Q: The target is the iron-sulfur cluster assembly accessory protein of Fulvivirga sediminis: MDGLVPVTLTPKAVEEVKNIMTNKNIPEGYSLRIGIKGAGGCAGFTYMLGFDQKKDNDLEYKQDGIPVLVQKRETMYLLGLEVDFYEGADARGFTFVKTGENVPQ

The starting nanobody, numbered sequentially along its chain, is: QVQLQESGGGLVQPGGSLRLSCAASGSISSFNIMGWYRQTPGNQRELVATISSGGITEYADSLKGRFTISRENAENTVYLQMNSLKPEDTAIYYCKYLQKITLFAFENYWGQGTQVTVSS

Folding the sequences together gives this model.
Amino acid sequence: MDGLVPVTLTPKAVEEVKNIMTNKNIPEGYSLRIGIKGAGGCAGFTYMLGFDQKKDNDLEYKQDGIPVLVQKRETMYLLGLEVDFYEGADARGFTFVKTGENVPQ
Amino acid sequence: QVQLQESGGGLVQPGGSLRLSCAASGSISSFNIMGWYRQTPGNQRELVATISSGGITEYADSLKGRFTISRENAENTVYLQMNSLKPEDTAIYYCKYLQKITLFAFENYWGQGTQVTVSS
Repeated sequence: MDGLVPVTLTPKAVEEVKNIMTNKNIPEGYSLRIGIKGAGGCAGFTYMLGFDQKKDNDLEYKQDGIPVLVQKRETMYLLGLEVDFYEGADARGFTFVKTGENVPQ
Repeated sequence: QVQLQESGGGLVQPGGSLRLSCAASGSISSFNIMGWYRQTPGNQRELVATISSGGITEYADSLKGRFTISRENAENTVYLQMNSLKPEDTAIYYCKYLQKITLFAFENYWGQGTQVTVSS
């Protein structure tokens, strides 16, 4: 588990996370949580992002000064996930894309 | 799960035109953004154009006027009309599909890419 980084953040995503942590009253000691919602397996799931305190079953690591939490049992679903930030004319938000699958660059 | 099928690339003379298409299939959301990015060797991919399911468009400043994006929502298909093509437009063109999953989060899908070559 040491050195495992299942989810990576782009520079744009890091900038927005830092902005949120500074400007949205995120309590000290809270970290960026990347996870899934849903049953998993055949039932499927969606990606989720939020801020939370570390729990006993979390993998914790830092990326560009951002403390990141991932539940250990969810790491297999998140391997190779890239979090970016989209800003367009009528939408803005974090984006989730799997690296190694049809990803240009 | 979304699959993207790109078509319409190829070889064209300077000053010519091409029309790219990209069809999305699978679990399609009601709000999504489709579009095109392009990439040359050794460079980062760059925005060409996007269009939301609501019809809002965005273009790279340098390409506005020569390239026009449109979409057919009933078929979840986006089109890029490329006119007055120049050798500098030579690149791999990638379809992009953004699917809304929550108010502030999206899943991002890329097509396999289609080569456009403008040779003098």

A: All structures and binding effects here are predictions from scoring modelled interfaces, not measurements.

Q: What does I to R at position 56 of the binder do?

A: This CDR2 isoleucine rests against target D90. The variant scores below the parent sequence and has no reliable pose. Arginine could complement aspartate, but a compact hydrophobic side chain may fit this spot better.

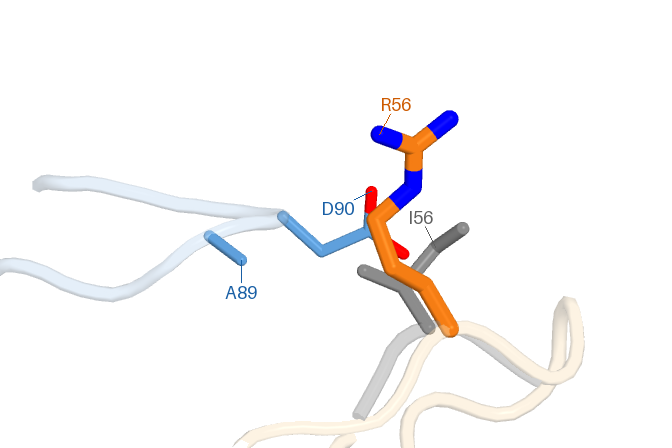
I to R at position 56 near target A89 and D90, with the old side chain gray, the new one orange and target residues blue. These views use one predicted model apiece and draw its polar contacts as dashes; some don't hold up in repeat predictions, and the text doesn't count them.

Q: And G to R at position 54?

A: The glycine, also in CDR2, has no steady target contact. The modelled interface improves, and this becomes the parent sequence. R54 forms a salt bridge with target D90, the likely source of the gain, while binder I33 and S52 add packing on target A91 and D90, respectively.

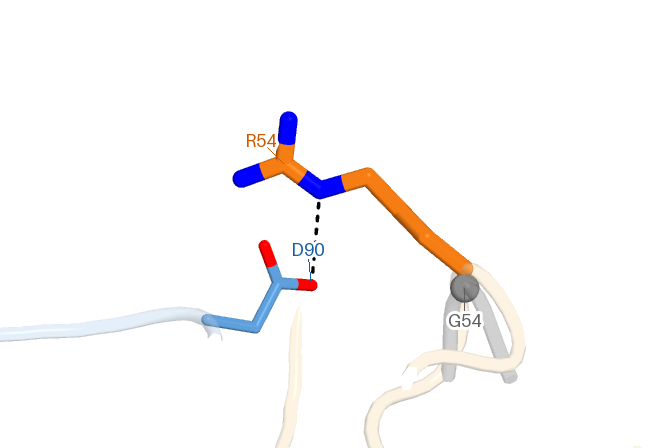
G to R at position 54, beside target D90.

Q: What about F to V at position 106?

A: This CDR3 phenylalanine packs against target A91 and G93, and its backbone hydrogen-bonds to target F94 and F96. The modelled interface deteriorates sharply, leaving no dependable pose. Valine is probably too short to replace the ring.

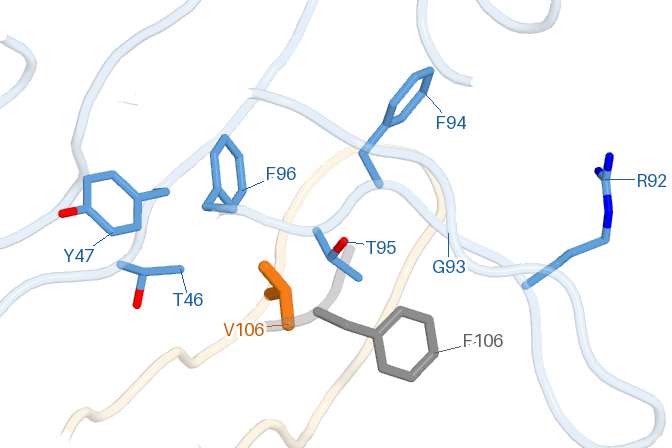
F to V at position 106, with target G93 to F96.

Q: Suppose I to L at position 33 accompanies T to H at position 50?

A: In CDR1, I33 contacts target Y86 and A91; in CDR2, T50 grazes Y86. The pair scores far below the parent sequence. No pose is trustworthy, and either the reshaped side chain or the bulkier histidine might crowd Y86.

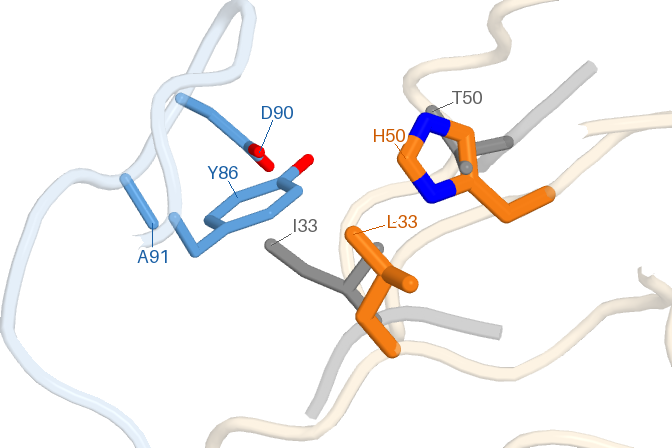
I to L at position 33 and T to H at position 50, near target Y86, D90 and A91.

Q: How about A to S at position 105 with F to E at position 106?

A: Binder A105 only brushes target F94 and F96, beside the ring packed on A91 and G93. The modelled interface deteriorates badly, and the pose is uncertain. A charge replacing that nonpolar ring is a plausible cause, though the serine may contribute.

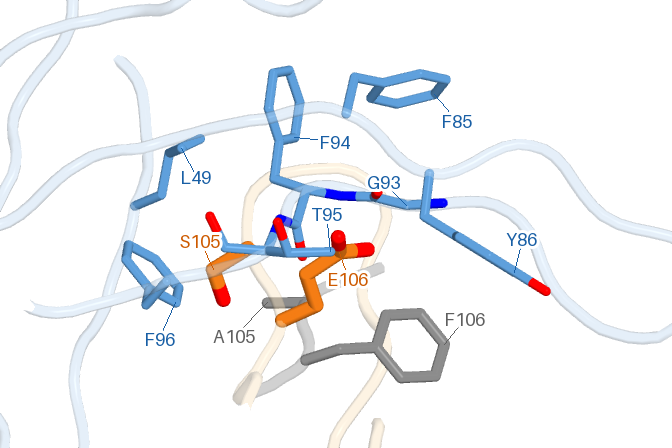
A to S at position 105 and F to E at position 106, laid onto the earlier pose near target G93 to F96.

Q: And F to S at position 106 alone?

A: This replaces the same ring against target A91 and G93. It scores far below the parent sequence, with no convincing pose. Small, polar serine presumably leaves that surface uncovered.

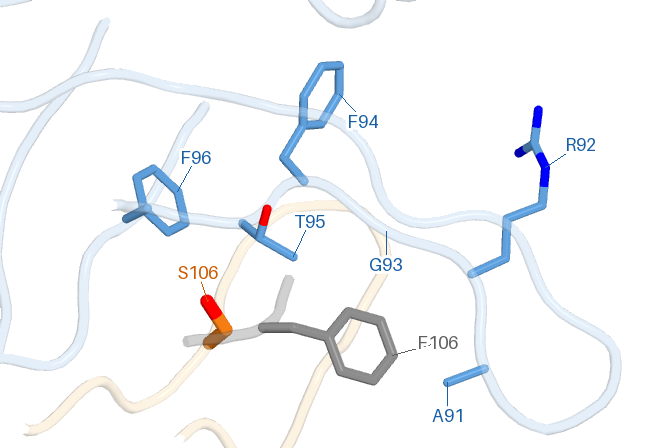
F to S at position 106, along target A91 to F96.

Q: What of I to M at position 101, F to V at position 106 and E to A at position 107?

A: Within CDR3, I101 packs on target F96, F106 covers A91 and G93, and E107 skims Y47 and F96. The modelled interface deteriorates greatly and no clear pose emerges. Valine alone already has this effect, so little can be inferred about the other substitutions.

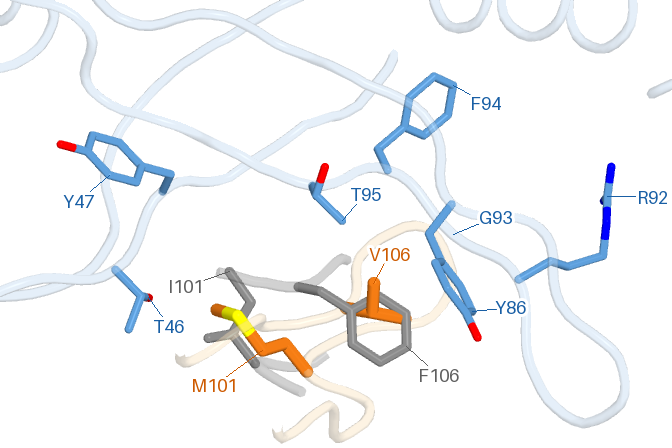
F to V at position 106 and I to M at position 101, near target T46, Y47 and R92 to T95.

Q: What happens with N to L at position 108?

A: This CDR3 asparagine touches target V97 and makes a backbone hydrogen bond with target F96. The variant scores level with the parent sequence, which stays. Leucine keeps both contacts, suggesting the amide is dispensable, although binder I33 loses target A91.

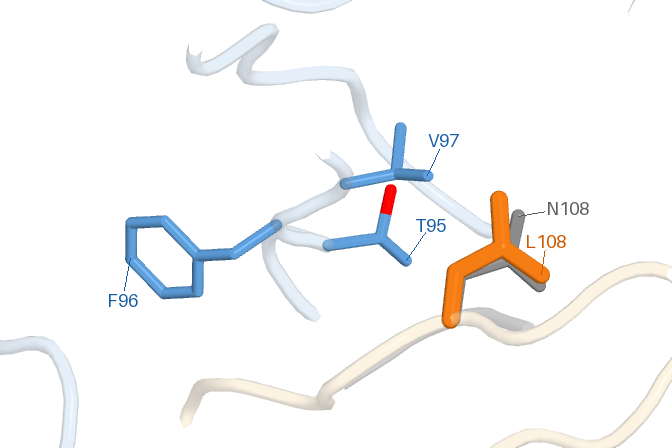
N to L at position 108, beside target T95, F96 and V97.

Q: And R to S at position 54 with L to F at position 98?

A: R54 supplies the salt bridge to target D90, and L98 in CDR3 lies against target Y86 and T95. Together they score far below the parent sequence, without a reliable pose. Serine cannot pair charges and phenylalanine may be too bulky, but the effects are inseparable.

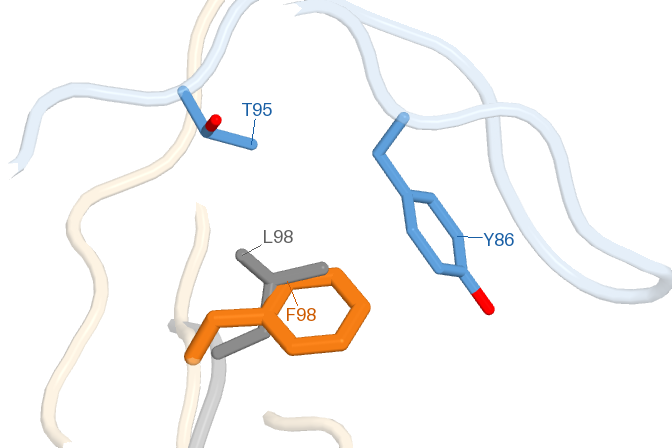
L to F at position 98, near target Y86 and T95.

Q: How do L to E at position 103 and N to V at position 108 fare?

A: In CDR3, L103 hardly reaches target R92, while N108 contacts target F96 and V97. The modelled interface improves, and both substitutions carry forward. V108 keeps those contacts and adds target T95; E103 still only grazes R92. Binder I33, K96 and L98 lose packing on target A91, Y86 and T95, respectively. Valine's preference for strands may help, as may glutamate's charge near arginine, but neither is isolated.

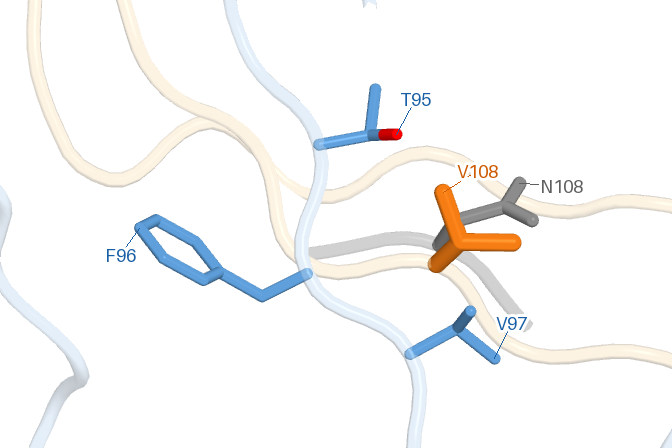
N to V at position 108, beside target T95, F96 and V97.

Q: What about S to H at position 52 with L to F at position 98?

A: S52 in CDR2 hydrogen-bonds to target D90, and L98 packs on target Y86. The modelled interface deteriorates severely, with no credible pose. Both replacements are larger, so crowding at either site is possible.

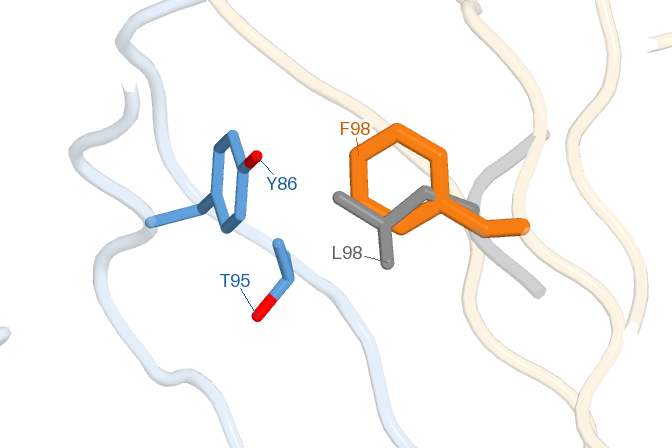
L to F at position 98, with target Y86 and T95.

Q: And S to D at position 52, R to H at position 54 and F to I at position 104?

A: S52 and R54 hold target D90, while F104 in CDR3 bonds backbone to backbone with target F94. This scores far below the parent sequence. I104 keeps that bond, but H54 has no steady contact, and binder D52 and E58 sit near D90's like charge. Binder F31 and I56 also lose packing. Trading attraction for repulsion probably explains much of the drop.

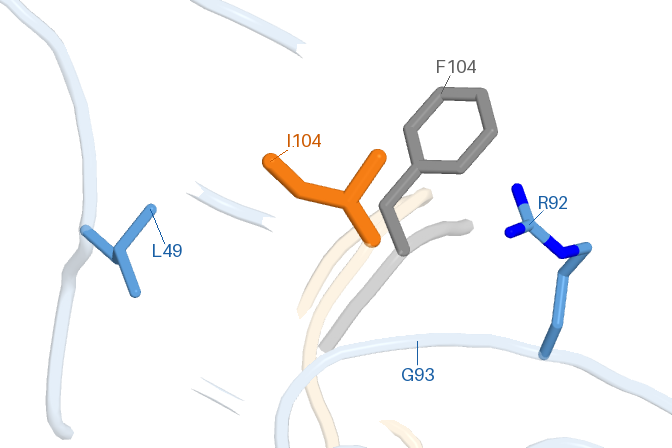
F to I at position 104, near target L49, R92 and G93.

Q: What comes of F to L at position 31, R to A at position 54 and L to I at position 98?

A: F31 in CDR1 covers target D90 and A91, R54 pairs with D90, and L98 meets Y86. The modelled interface deteriorates markedly, and the pose is unresolved. Losing the salt bridge is one candidate cause, altered packing another.

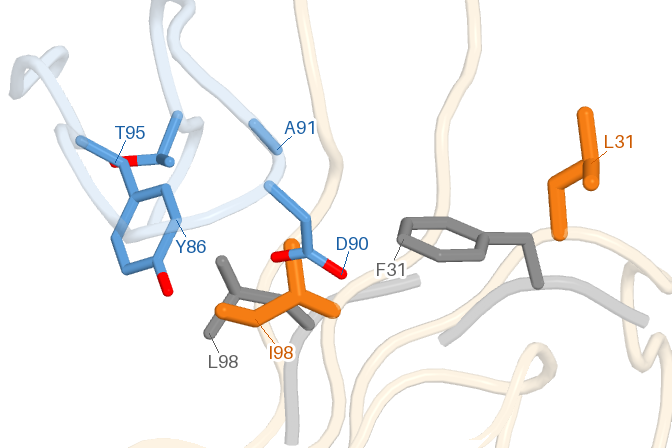
L to I at position 98 and F to L at position 31, near target Y86, D90, A91 and T95.

Q: And I to L at position 56 with E to D at position 107?

A: I56 packs on target A89 and D90, and E107 on target Y47. The pair scores far below the parent sequence. L56 keeps its contacts, but the shorter D107 scarcely reaches Y47. Binder R54 loses its salt bridge, and E58 its hydrogen bond to target A89. These conservative changes apparently disturb CDR2's fit, though which is responsible is unclear.

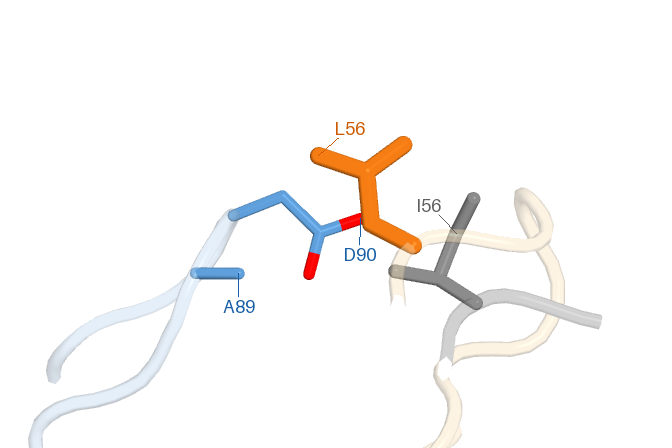
I to L at position 56, beside target A89 and D90.

Q: How about E to S at position 58, E to T at position 107 and V to I at position 108?

A: E58 in CDR2 hydrogen-bonds to target A89's backbone, E107 touches Y47, and V108 contacts T95 through V97. The modelled interface deteriorates substantially. S58 and T107, probably too short, make no steady contact. I108 still packs but loses the backbone bond to target F96. New CDR3 packing on target T46, M48 and F94 does not appear to compensate.

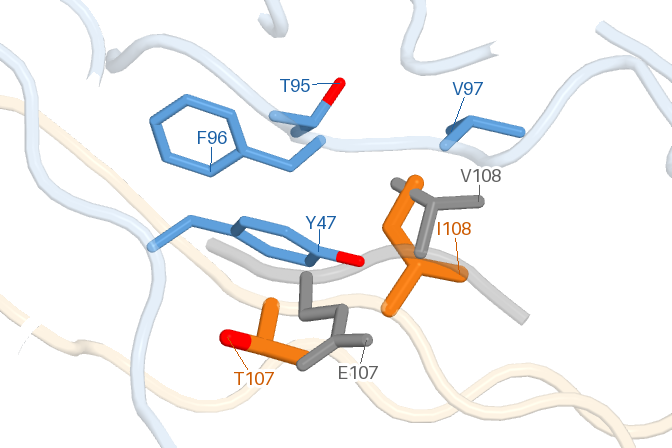
V to I at position 108 and E to T at position 107, near target Y47 and T95 to V97.

Q: What does F to S at position 106 do in the current parent sequence?

A: The ring still packs on target A91 and G93. This step scores far below the parent sequence. Serine keeps both backbone hydrogen bonds but loses that packing, while binder I101 and A105 gain contacts with target Y47 and F96. The side chain therefore seems important beyond the backbone pairing.

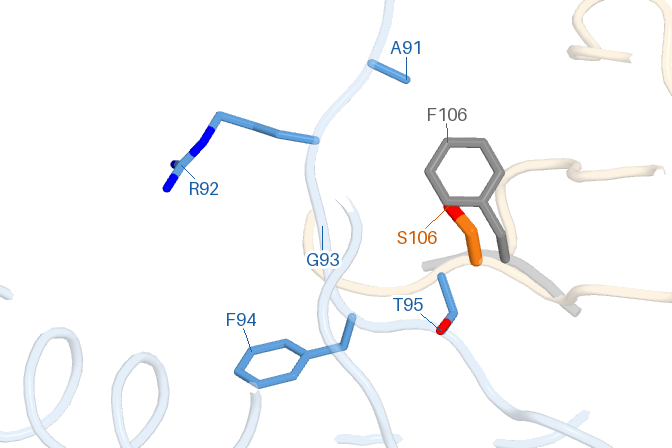
F to S at position 106, along target A91 to T95.

Q: And S to R at position 52 with V to I at position 108?

A: S52 hydrogen-bonds to target D90; V108 lies along target T95 to V97. The modelled interface deteriorates sharply, and the pose shifts. R52 finds no steady partner, while I108 packs on target Y86 and T95 without the F96 bond. Binder K96 now reaches target Y86 and D90, but binder F31 and I33 lose their packing. Either larger side chain might force the shift.

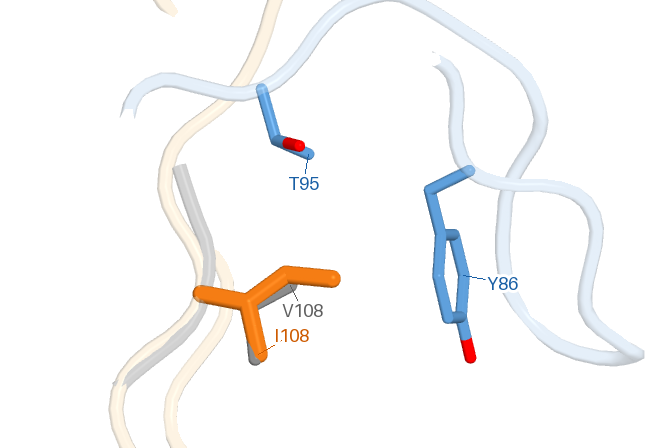
V to I at position 108 near target Y86 and T95, with the old binder laid onto the new pose.

Q: What about Q to N at position 99, K to R at position 100 and F to N at position 104?

A: Of these CDR3 residues, only F104 has a steady contact, its backbone bond to target F94. The variant scores above the parent sequence and replaces it. N104 keeps the bond, N99 and R100 make no steady contact, and binder F106 loses its packing on target G93. The contacts do not explain the gain.

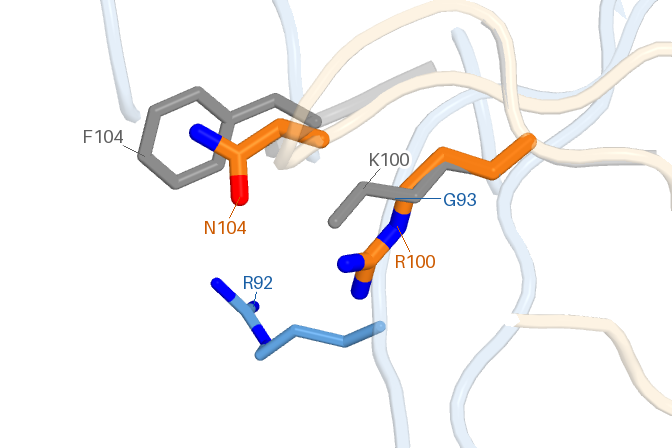
F to N at position 104 and K to R at position 100, near target R92 and G93.

Q: Which design is best overall?

A: This latest one, whose modelled pose is confident, scores far above the start. It carries R54, N99, R100, E103, N104 and V108: QVQLQESGGGLVQPGGSLRLSCAASGSISSFNIMGWYRQTPGNQRELVATISSRGITEYADSLKGRFTISRENAENTVYLQMNSLKPEDTAIYYCKYLNRITENAFEVYWGQGTQVTVSS

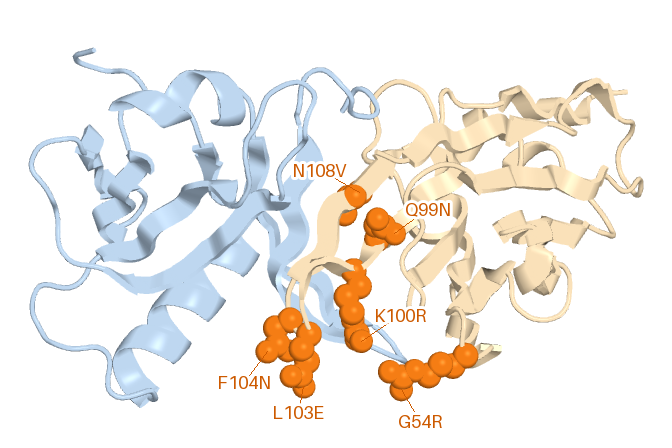
The final complex, with the target pale blue, the binder pale orange and side chains differing from the start as orange spheres.

Q: What does this target want from a binder?

A: The predictions favor a CDR3 that pairs its backbone with target F94 and F96 through positions 104, 106 and 108. Position 106 wants phenylalanine against target A91, position 108 suits valine beside T95 and V97, and position 104 need not be aromatic. Around target A89 and D90, they favor arginine at binder position 54, small hydrogen-bonding serine at 52, isoleucine at 56 and glutamate at 58. Binder F31, I33, L98, I101 and E107 supply further packing, though their substitutions appear only in combinations.

The predictions disfavor shrinking F106, putting arginine at position 56 or removing it from 54, and adding negative charge beside target D90. Bulkier residues at binder positions 52 and 98, and isoleucine at 108, also merit caution, although that evidence comes from combined substitutions.